# Designing a minibinder for peptide deformylase

How can a small protein grip a site that mixes exposed backbone, hydrophobic patches and acidic side chains? Polar groups give up water on binding and need new partners, while nonpolar groups need a close fit. Actinomycete peptide deformylase poses this problem to a 74-residue minibinder.

Target sequence: MRQSSIPGAHGRVRPLTLHGDPLLHTPCAEVTDFGPELARLVEDLFATMYAAQGVGLAANQVGESLRVFVYDCPDDENVRHVGHVINPRLAEKDGVVIRGPEGCLSLPGLEAGTERHDHAVVEGFTMTGDPVTVHGTGFFARCLQHECDHLEGRIYADHLTGWRHRKLMRQVARASWNP

Starting binder: QELSEEELRERIEYLLEFLEQARRYVEEEIDDPEKRERALSRLLEMEEALKENPKSKEIRREAMKVAQQFIKLA

Predicted structure:
């Protein structure tokens, strides 16, 4: 079987943007050029996501302030969902709110119980400019909400309140990657 | 609702890959040796249970639940 069906096969692993970088807290720009540079970014995002062992990755996490994310993520029924979205909009966020484990590649080694809806719908475009609608449930819904937040300059810590937020922020202050 | 044999095999293969992804994260990112060993042991238990009982929906869901504790979303 040809390896061309494997996302990121021709991508370059890129350095991750870590917590503390203003890029993670700045809304990303819309993509207006659906050319070869966008295709390269999508391939690099997949390659970087796999190397970092994540199930999603947003462009600002590799230093690009563009509304792009990729994913390769199971739902709670173990169905694999793999793809990319350009200029995404979170069109629906509903269903049951679940507090579940959530971590981010930009906050290495940390996680916190984070409330997310168990159903989400994202609308946007593929890198070739075709409309796409992505439906997610369960863990995949969490992934979609997480990625859309990144492109708005938000991280999962922004959803934490009280002692959960304080605990996470103490862990960030002590993290080896945050001297 | 029952899965075809092909669908079941695909879900098991993907879930095993997901467990492996979780295991690699634990090895690379969890610094506390005792916490790391407990996580690895739990993941191994799920992998073994899954291989011994692939038709069990309960075991597949539990393995997914355990693995997602150690997976980063982005």
């Amino acid at each position: 079987m040809r390896q061309s069906s494997i996302p990121g096969a021709h991508g370059r692993v890129r350095p991750l943007t870590l917590h503390g970088d203003p890029l993670l807290h700045t809304p990303c720009a819309e993509v207006t050029d659906f050319g070869p540079e966008l295709a390269r970014l999508v391939e690099d995002l997949f390659a970087t996501m796999y190397a970092a062992q994540g199930v999603g990755l947003a462009a600002n996490q590799v230093g690009e302030s563009l509304r792009v994310f990729v994913y390769d993520c199971p739902d709670d029924e173990n169905v694999r969902h793999v793809g990319h979205v350009i200029n995404p909009r979170l069109a629906e966020k509903d269903g049951v709110v679940i507090r579940g484990p959530e971590g981010c590649l930009s906050l290495p080694g940390l996680e916190a119980g984070t409330e997310r809806h168990d159903h989400a719908v994202v609308e946007g475009f593929t890198m070739t400019g075709d409309p796409v609608t992505v439906h997610g449930t369960g863990f995949f819904a969490r992934c979609l909400q997480h990625e859309c937040d990144h492109l708005e300059g938000r991280i999962y810590a922004d959803h934490l309140t009280g002692w959960r937020h304080r605990k996470l922020m103490r862990q960030v202050a002590r993290a080896s990657w945050n001297p | 609702q029952e899965l075809s044999e092909e669908e079941l095999r695909e879900r098991i293969e993907y879930l095993l890959e997901f467990l492996e992804q979780a295991r690699r994260y634990v090895e690379e990112e969890i610094d506390d040796p005792e916490k790391r060993e407990r996580a690895l042991s739990r993941l191994l238990e799920m992998e073994e249970a899954l291989k011994e009982n692939p038709k069990s929906k309960e075991i597949r869901r539990e393995a997914m639940k355990v693995a997602q504790q150690f997976i980063k979303l982005a």

All structures and binding effects here come from computation rather than experiment. The binder contacts the target through helix 1, helix 3 and its C-terminal tail. Each candidate makes replacements in the incumbent, the best binder so far, and is compared with it. Residues are the binder's unless assigned to the target.

## Gln69Asn and Ala74Gly

Problem: What does trimming two tail residues do?

Solution: The pair is predicted to be beneficial and becomes the incumbent. Asn69 settles against target Pro101, which glutamine only grazed. Gly74 keeps alanine's backbone hydrogen bonds to target Gln61 and Leu105, adding others to target Gly56, His146, Glu147 and His150. Losing the methyl group may let the terminus fit this polar pocket.

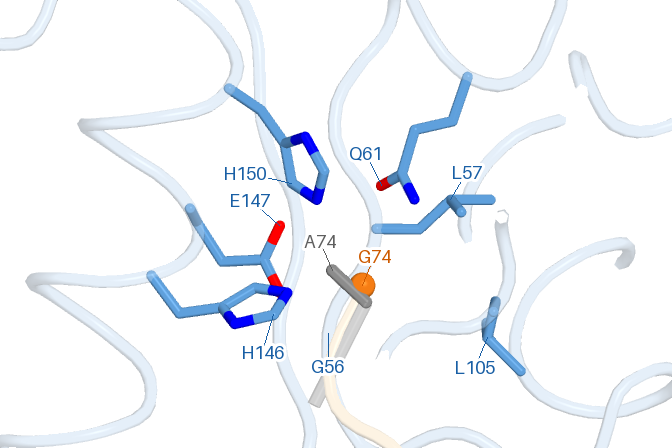
Ala74Gly near target Gln61, His146 and Glu147, with the old side chain gray, the new orange and target residues blue. The close-ups each come from a single predicted structure, whose polar contacts are dashed; some don't hold up in repeat predictions, and the text doesn't count them.

## Arg11Met and Gln68Ala

Problem: Can helices 1 and 3 each spare a polar side chain?

Solution: The predicted effect is strongly deleterious. Met11 still touches target Asn78 but lacks arginine's hydrogen bond to the backbone of target Glu77. Ala68 drops a bond to target Asp76. Either loss could matter.

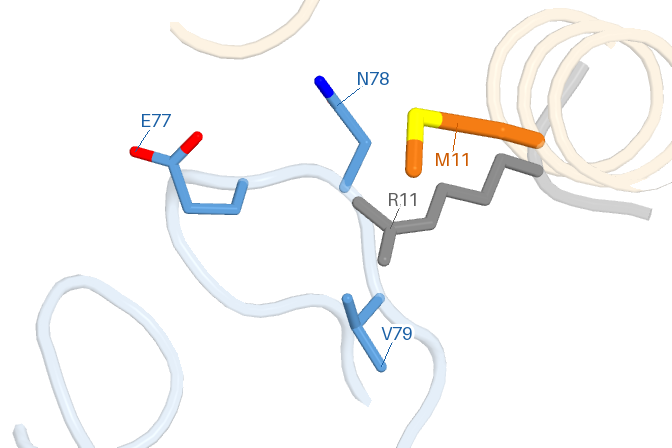
Arg11Met beside target Glu77 and Asn78.

## Arg11Ile and Leu73Glu

Problem: What if helix 1 loses a charge and the tail gains one?

Solution: This is predicted to be strongly deleterious. Ile11 cannot bond to target Glu77. Glu73 occupies leucine's pocket beside target Phe139 and Cys143, where burying a carboxylate is probably costly.

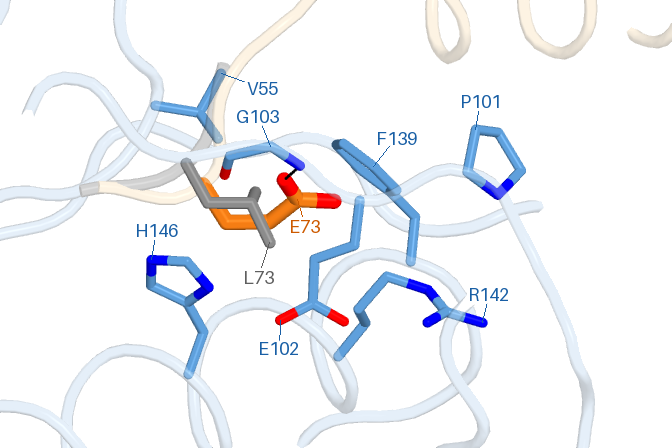
Leu73Glu among target Glu102, Phe139 and His146.

## Arg11Gln, Gln68Ser and Leu73Val

Problem: How do three shorter side chains fare?

Solution: A strongly deleterious effect is predicted. Gln11 preserves the bond to target Glu77, though without arginine's charge. Ser68 loses target Asp76, and Val73 loses target Glu102 and Arg142. No single cause stands out.

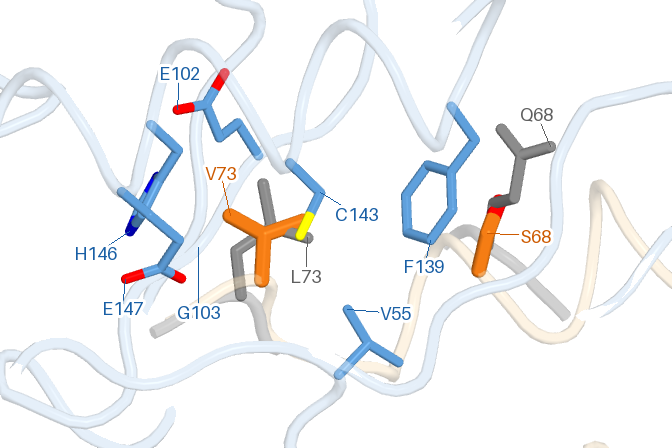
Leu73Val and Gln68Ser with target Val55, Phe139 and His146.

## Lys72Val and Gly74Met

Problem: Does a more hydrophobic tail suit the site?

Solution: The change is predicted to be deleterious. The tail shifts: Val72 gives up lysine's backbone bond to target Val55, and Met74 enters Leu73's pocket, losing glycine's bonds to target Gly56, Glu147 and His150.

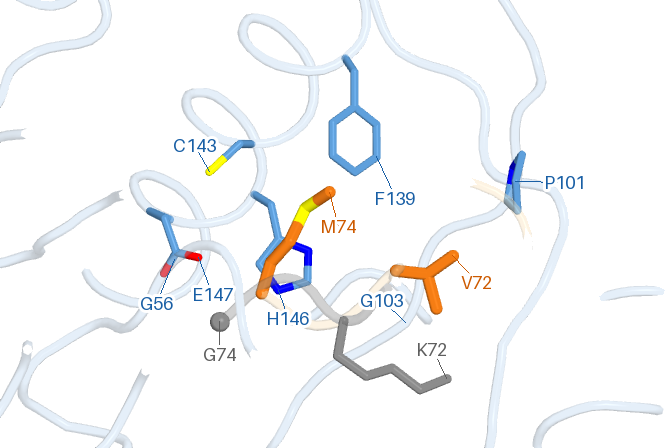
Gly74Met and Lys72Val with target Pro101, Phe139 and His146.

## Met64His, Asn69Pro and Lys72Gln

Problem: What follows from altering helix 3 and the tail together?

Solution: The trio is predicted to be beneficial and is carried forward. His64 retains methionine's contacts with target Pro74 and Phe139 while adding hydrogen bonds to target Asp76 and Asn78. Pro69 stays against target Pro101 and may stiffen the tail. Gln72 trades a bond to the target's backbone at Leu110 for one at Cys104. Their contributions cannot be separated.

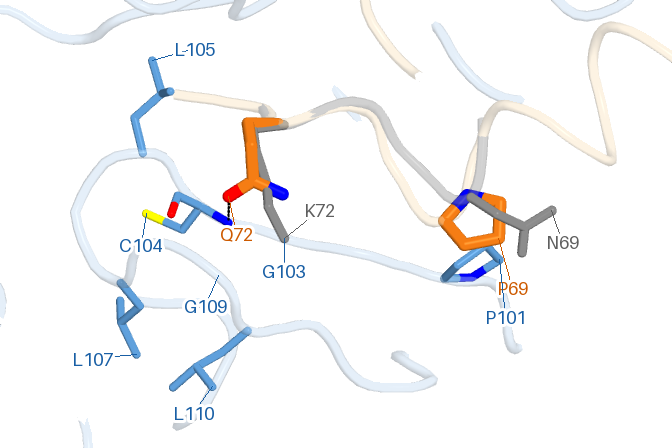
Lys72Gln and Asn69Pro with target Pro101, Cys104 and Leu110.

## Phe18Met, Tyr25Phe and Leu73Asp

Problem: What happens when two helix 1 aromatics change and the tail gains an acid?

Solution: The prediction is strongly deleterious, with no reliable bound arrangement. Phe18 had rested on target Pro74 and Phe139, Tyr25's hydroxyl had bonded to target Gly109, and Leu73 had filled its pocket. Aspartate there is a plausible, unproven culprit.

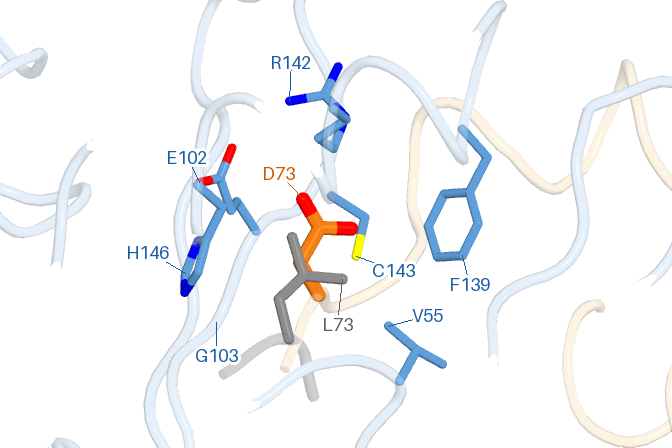
Leu73Asp with target Phe139, Cys143 and His146.

## Tyr14His and Arg61Lys

Problem: Can a smaller ring and a different base substitute in helices 1 and 3?

Solution: The pair is predicted to be neutral, so the incumbent stays. His14 exchanges tyrosine's bonds to target Asp72 and Cys73 for one to the backbone of target Asn78. Lys61 loses the salt bridge with target Glu77, apparently at little cost.

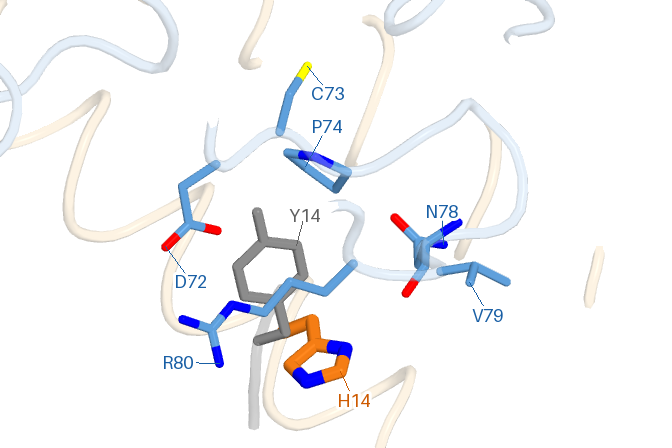
Tyr14His near target Asp72, Asn78 and Arg80.

## Arg11Tyr and Gln21Val

Problem: Does helix 1 welcome an aromatic and a branched side chain?

Solution: Together they are predicted to be strongly deleterious. Tyr11 lies against target Asn78 and Arg80 without bonding to target Glu77, and neighboring Tyr14 loses hydrogen bonds. Val21 contacts target Gln53, which glutamine merely brushed.

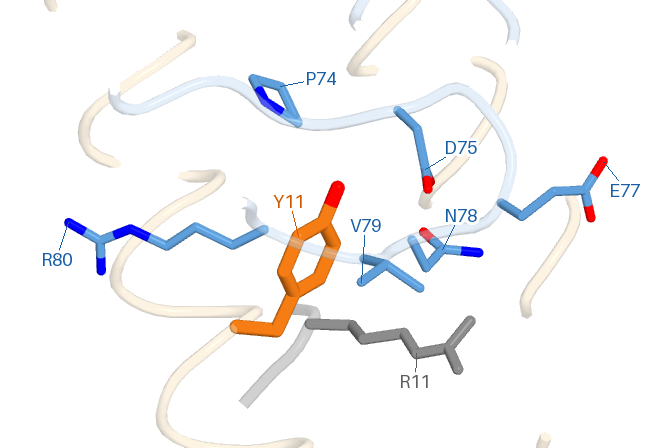
Arg11Tyr near target Glu77, Asn78 and Arg80.

## Glu29Asp and Gly74Val

Problem: What about a shorter acid in helix 1 and a branched terminus?

Solution: The predicted result is strongly deleterious. Position 29 remains marginal. Val74 gains packing but keeps only the bond to target Leu105 from glycine's network, suggesting that bulk displaces the terminal backbone.

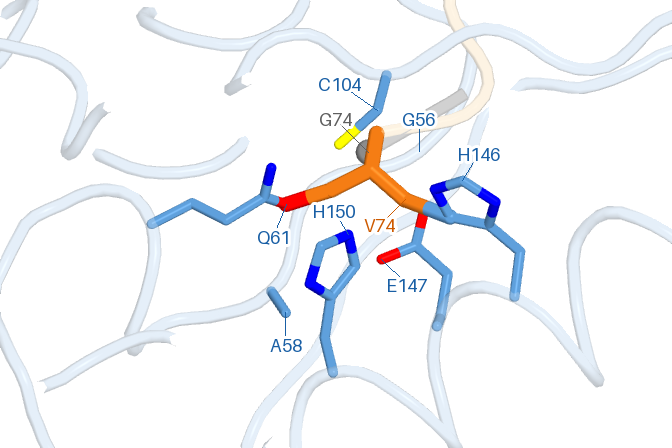
Gly74Val among target Gln61, His146 and His150.

## Arg11Glu, Leu15Ile and Gln68Leu

Problem: How does a charge reversal fare alongside two hydrophobic replacements?

Solution: The combination is predicted to be deleterious. Glu11 bonds to target Asn78 instead of Glu77, whose charge may repel it, and Tyr14 loses its hydrogen bonds. Ile15 and Leu68 keep their predecessors' contacts.

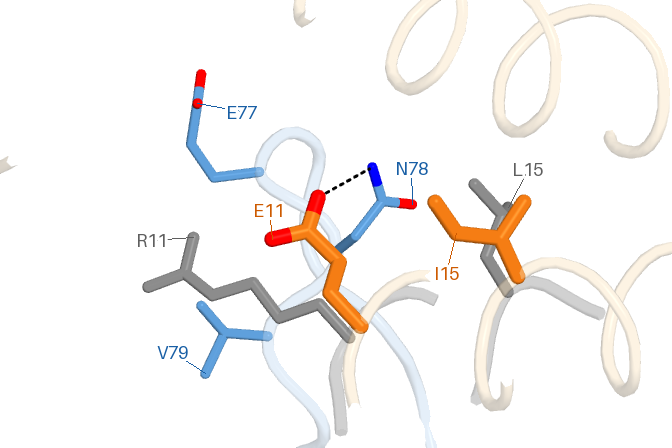
Arg11Glu and Leu15Ile beside target Glu77 and Asn78.

## Arg24Glu and Leu73Val

Problem: What do an acid in helix 1 and a smaller pocket residue do?

Solution: A neutral effect is predicted, leaving the incumbent in place. Glu24 adds a hydrogen bond to target Gln53. Val73 this time keeps leucine's packing partners, though Gly74 loses bonds. Valine can evidently be accommodated here.

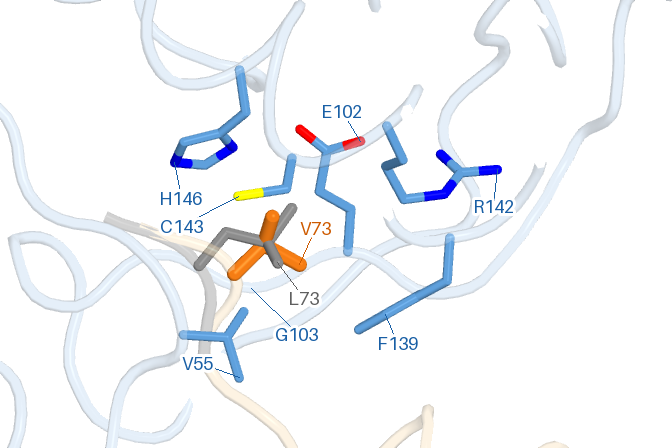
Leu73Val among target Phe139, Arg142 and His146.

## Tyr14Leu and His64Lys

Problem: Can flexible side chains replace two rings on helices 1 and 3?

Solution: This candidate is predicted to be strongly deleterious. Leu14 touches only target Arg80 and makes no hydrogen bond. Lys64 bonds to the backbone of target Asp75 but abandons histidine's contacts, leaving target Pro74 without either ring.

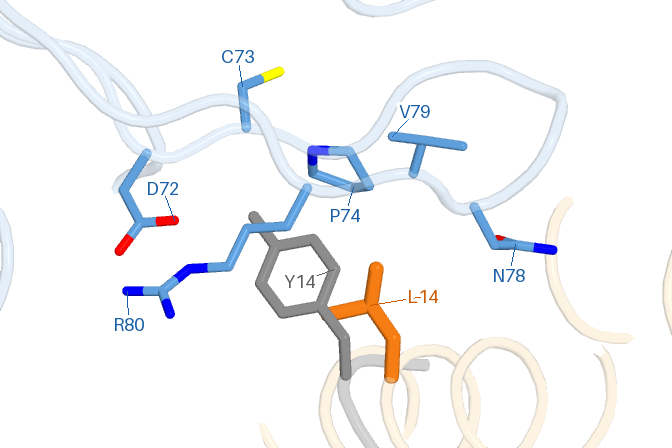
Tyr14Leu near target Asp72, Pro74 and Arg80.

## Gln21Met and Glu29Phe

Problem: What if two polar helix 1 residues become hydrophobic?

Solution: The effect is predicted to be beneficial, making this the incumbent. Met21 lies across target Gln53, Gly54 and Val55, and Phe29 covers target Pro108 and Gly109. Their predecessors hardly reached these loops, so added nonpolar burial probably helps.

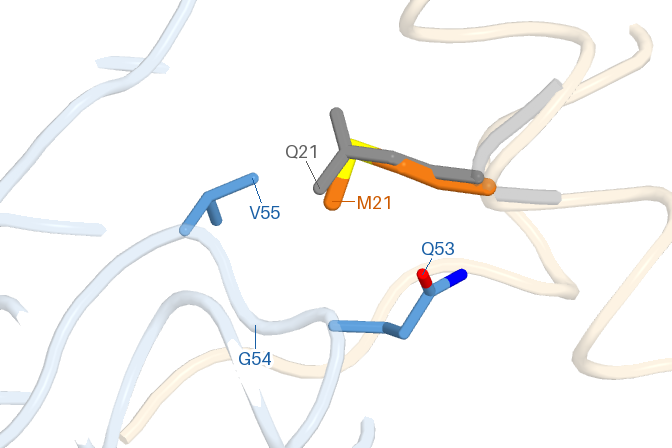
Gln21Met beside target Gln53, Gly54 and Val55.

## Arg11Tyr, Leu15Ile and Phe29Val

Problem: How does helix 1 respond to changes at both ends?

Solution: The response is predicted to be strongly deleterious. Tyr11 forfeits the bond to target Glu77, Ile15 only skims target Asn78, and Val29 no longer reaches target Pro108. Tyr14 also loses hydrogen bonds.

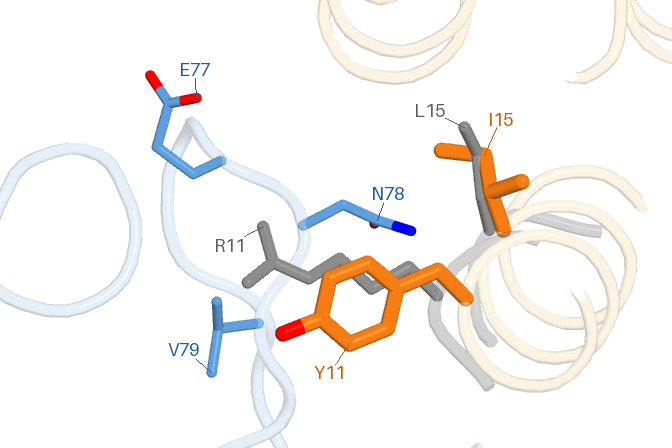
Arg11Tyr and Leu15Ile near target Glu77 and Asn78.

## Arg61Ala and Ile71Leu

Problem: What comes of truncating a helix 3 arginine and moving a branch in the tail?

Solution: A deleterious effect is predicted. Ala61 cannot pair with target Glu77, and Leu71 keeps target Phe139 but loses Val55. Since the salt bridge was dispensable earlier, altered packing may matter more.

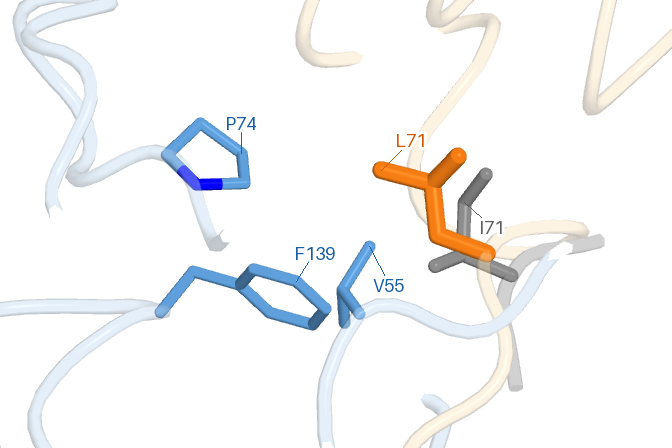
Ile71Leu with target Val55 and Phe139.

## Tyr14Asn and Leu15Val

Problem: Can two helix 1 neighbors shrink?

Solution: They are predicted to be neutral and are not kept. Like histidine, Asn14 bonds to the backbone of target Asn78, perhaps offsetting tyrosine's lost contacts. Val15 scarcely reaches that residue.

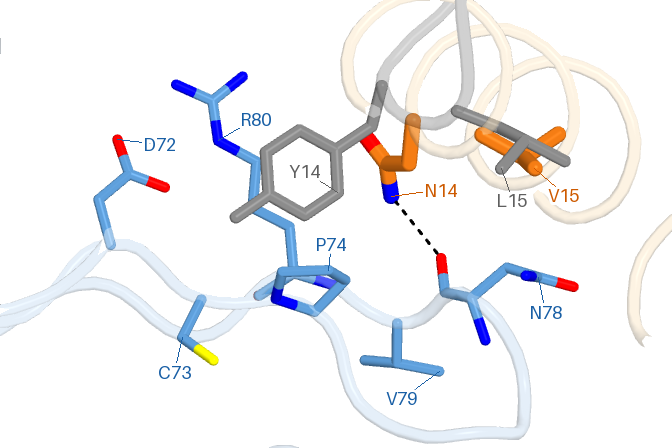
Tyr14Asn and Leu15Val near target Asn78 and Arg80.

## What the target wants

The best design carries Gln21Met, Glu29Phe, Met64His, Gln69Pro, Lys72Gln and Ala74Gly. It is predicted to bind far better than the start, with a confidently modelled interface.

Final binder: QELSEEELRERIEYLLEFLEMARRYVEEFIDDPEKRERALSRLLEMEEALKENPKSKEIRREAHKVAQPFIQLG

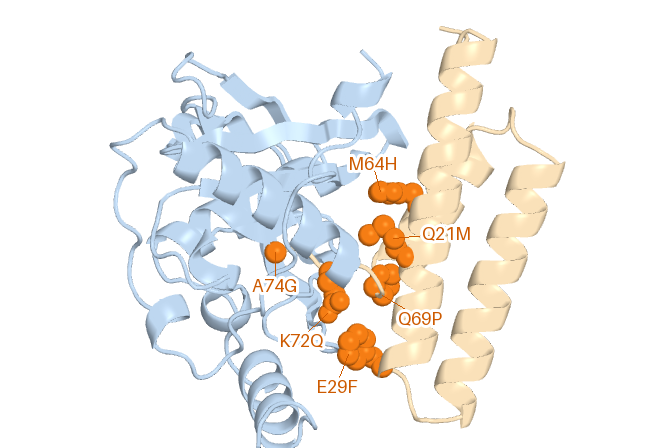
The final complex, with the target pale blue, the binder pale orange and changed side chains as orange spheres.

The predictions favor a tail that hydrogen-bonds through its backbone, with Ile71 against target Val55 and Phe139, leucine or possibly valine at 73, and glycine at 74. They disfavor acids at 73 and bulk at 74.

On the helices, they favor Arg11 near the target's acidic loop, since every candidate replacing it fared worse, though always with other changes. Position 14 appears to need a hydrogen-bonding side chain rather than leucine. Phe18 and His64 cover target Pro74 and Phe139, with histidine also reaching polar partners. Around the target's flanking loops, the predictions favor keeping Tyr25 and adding the broad nonpolar surfaces of Met21 and Phe29.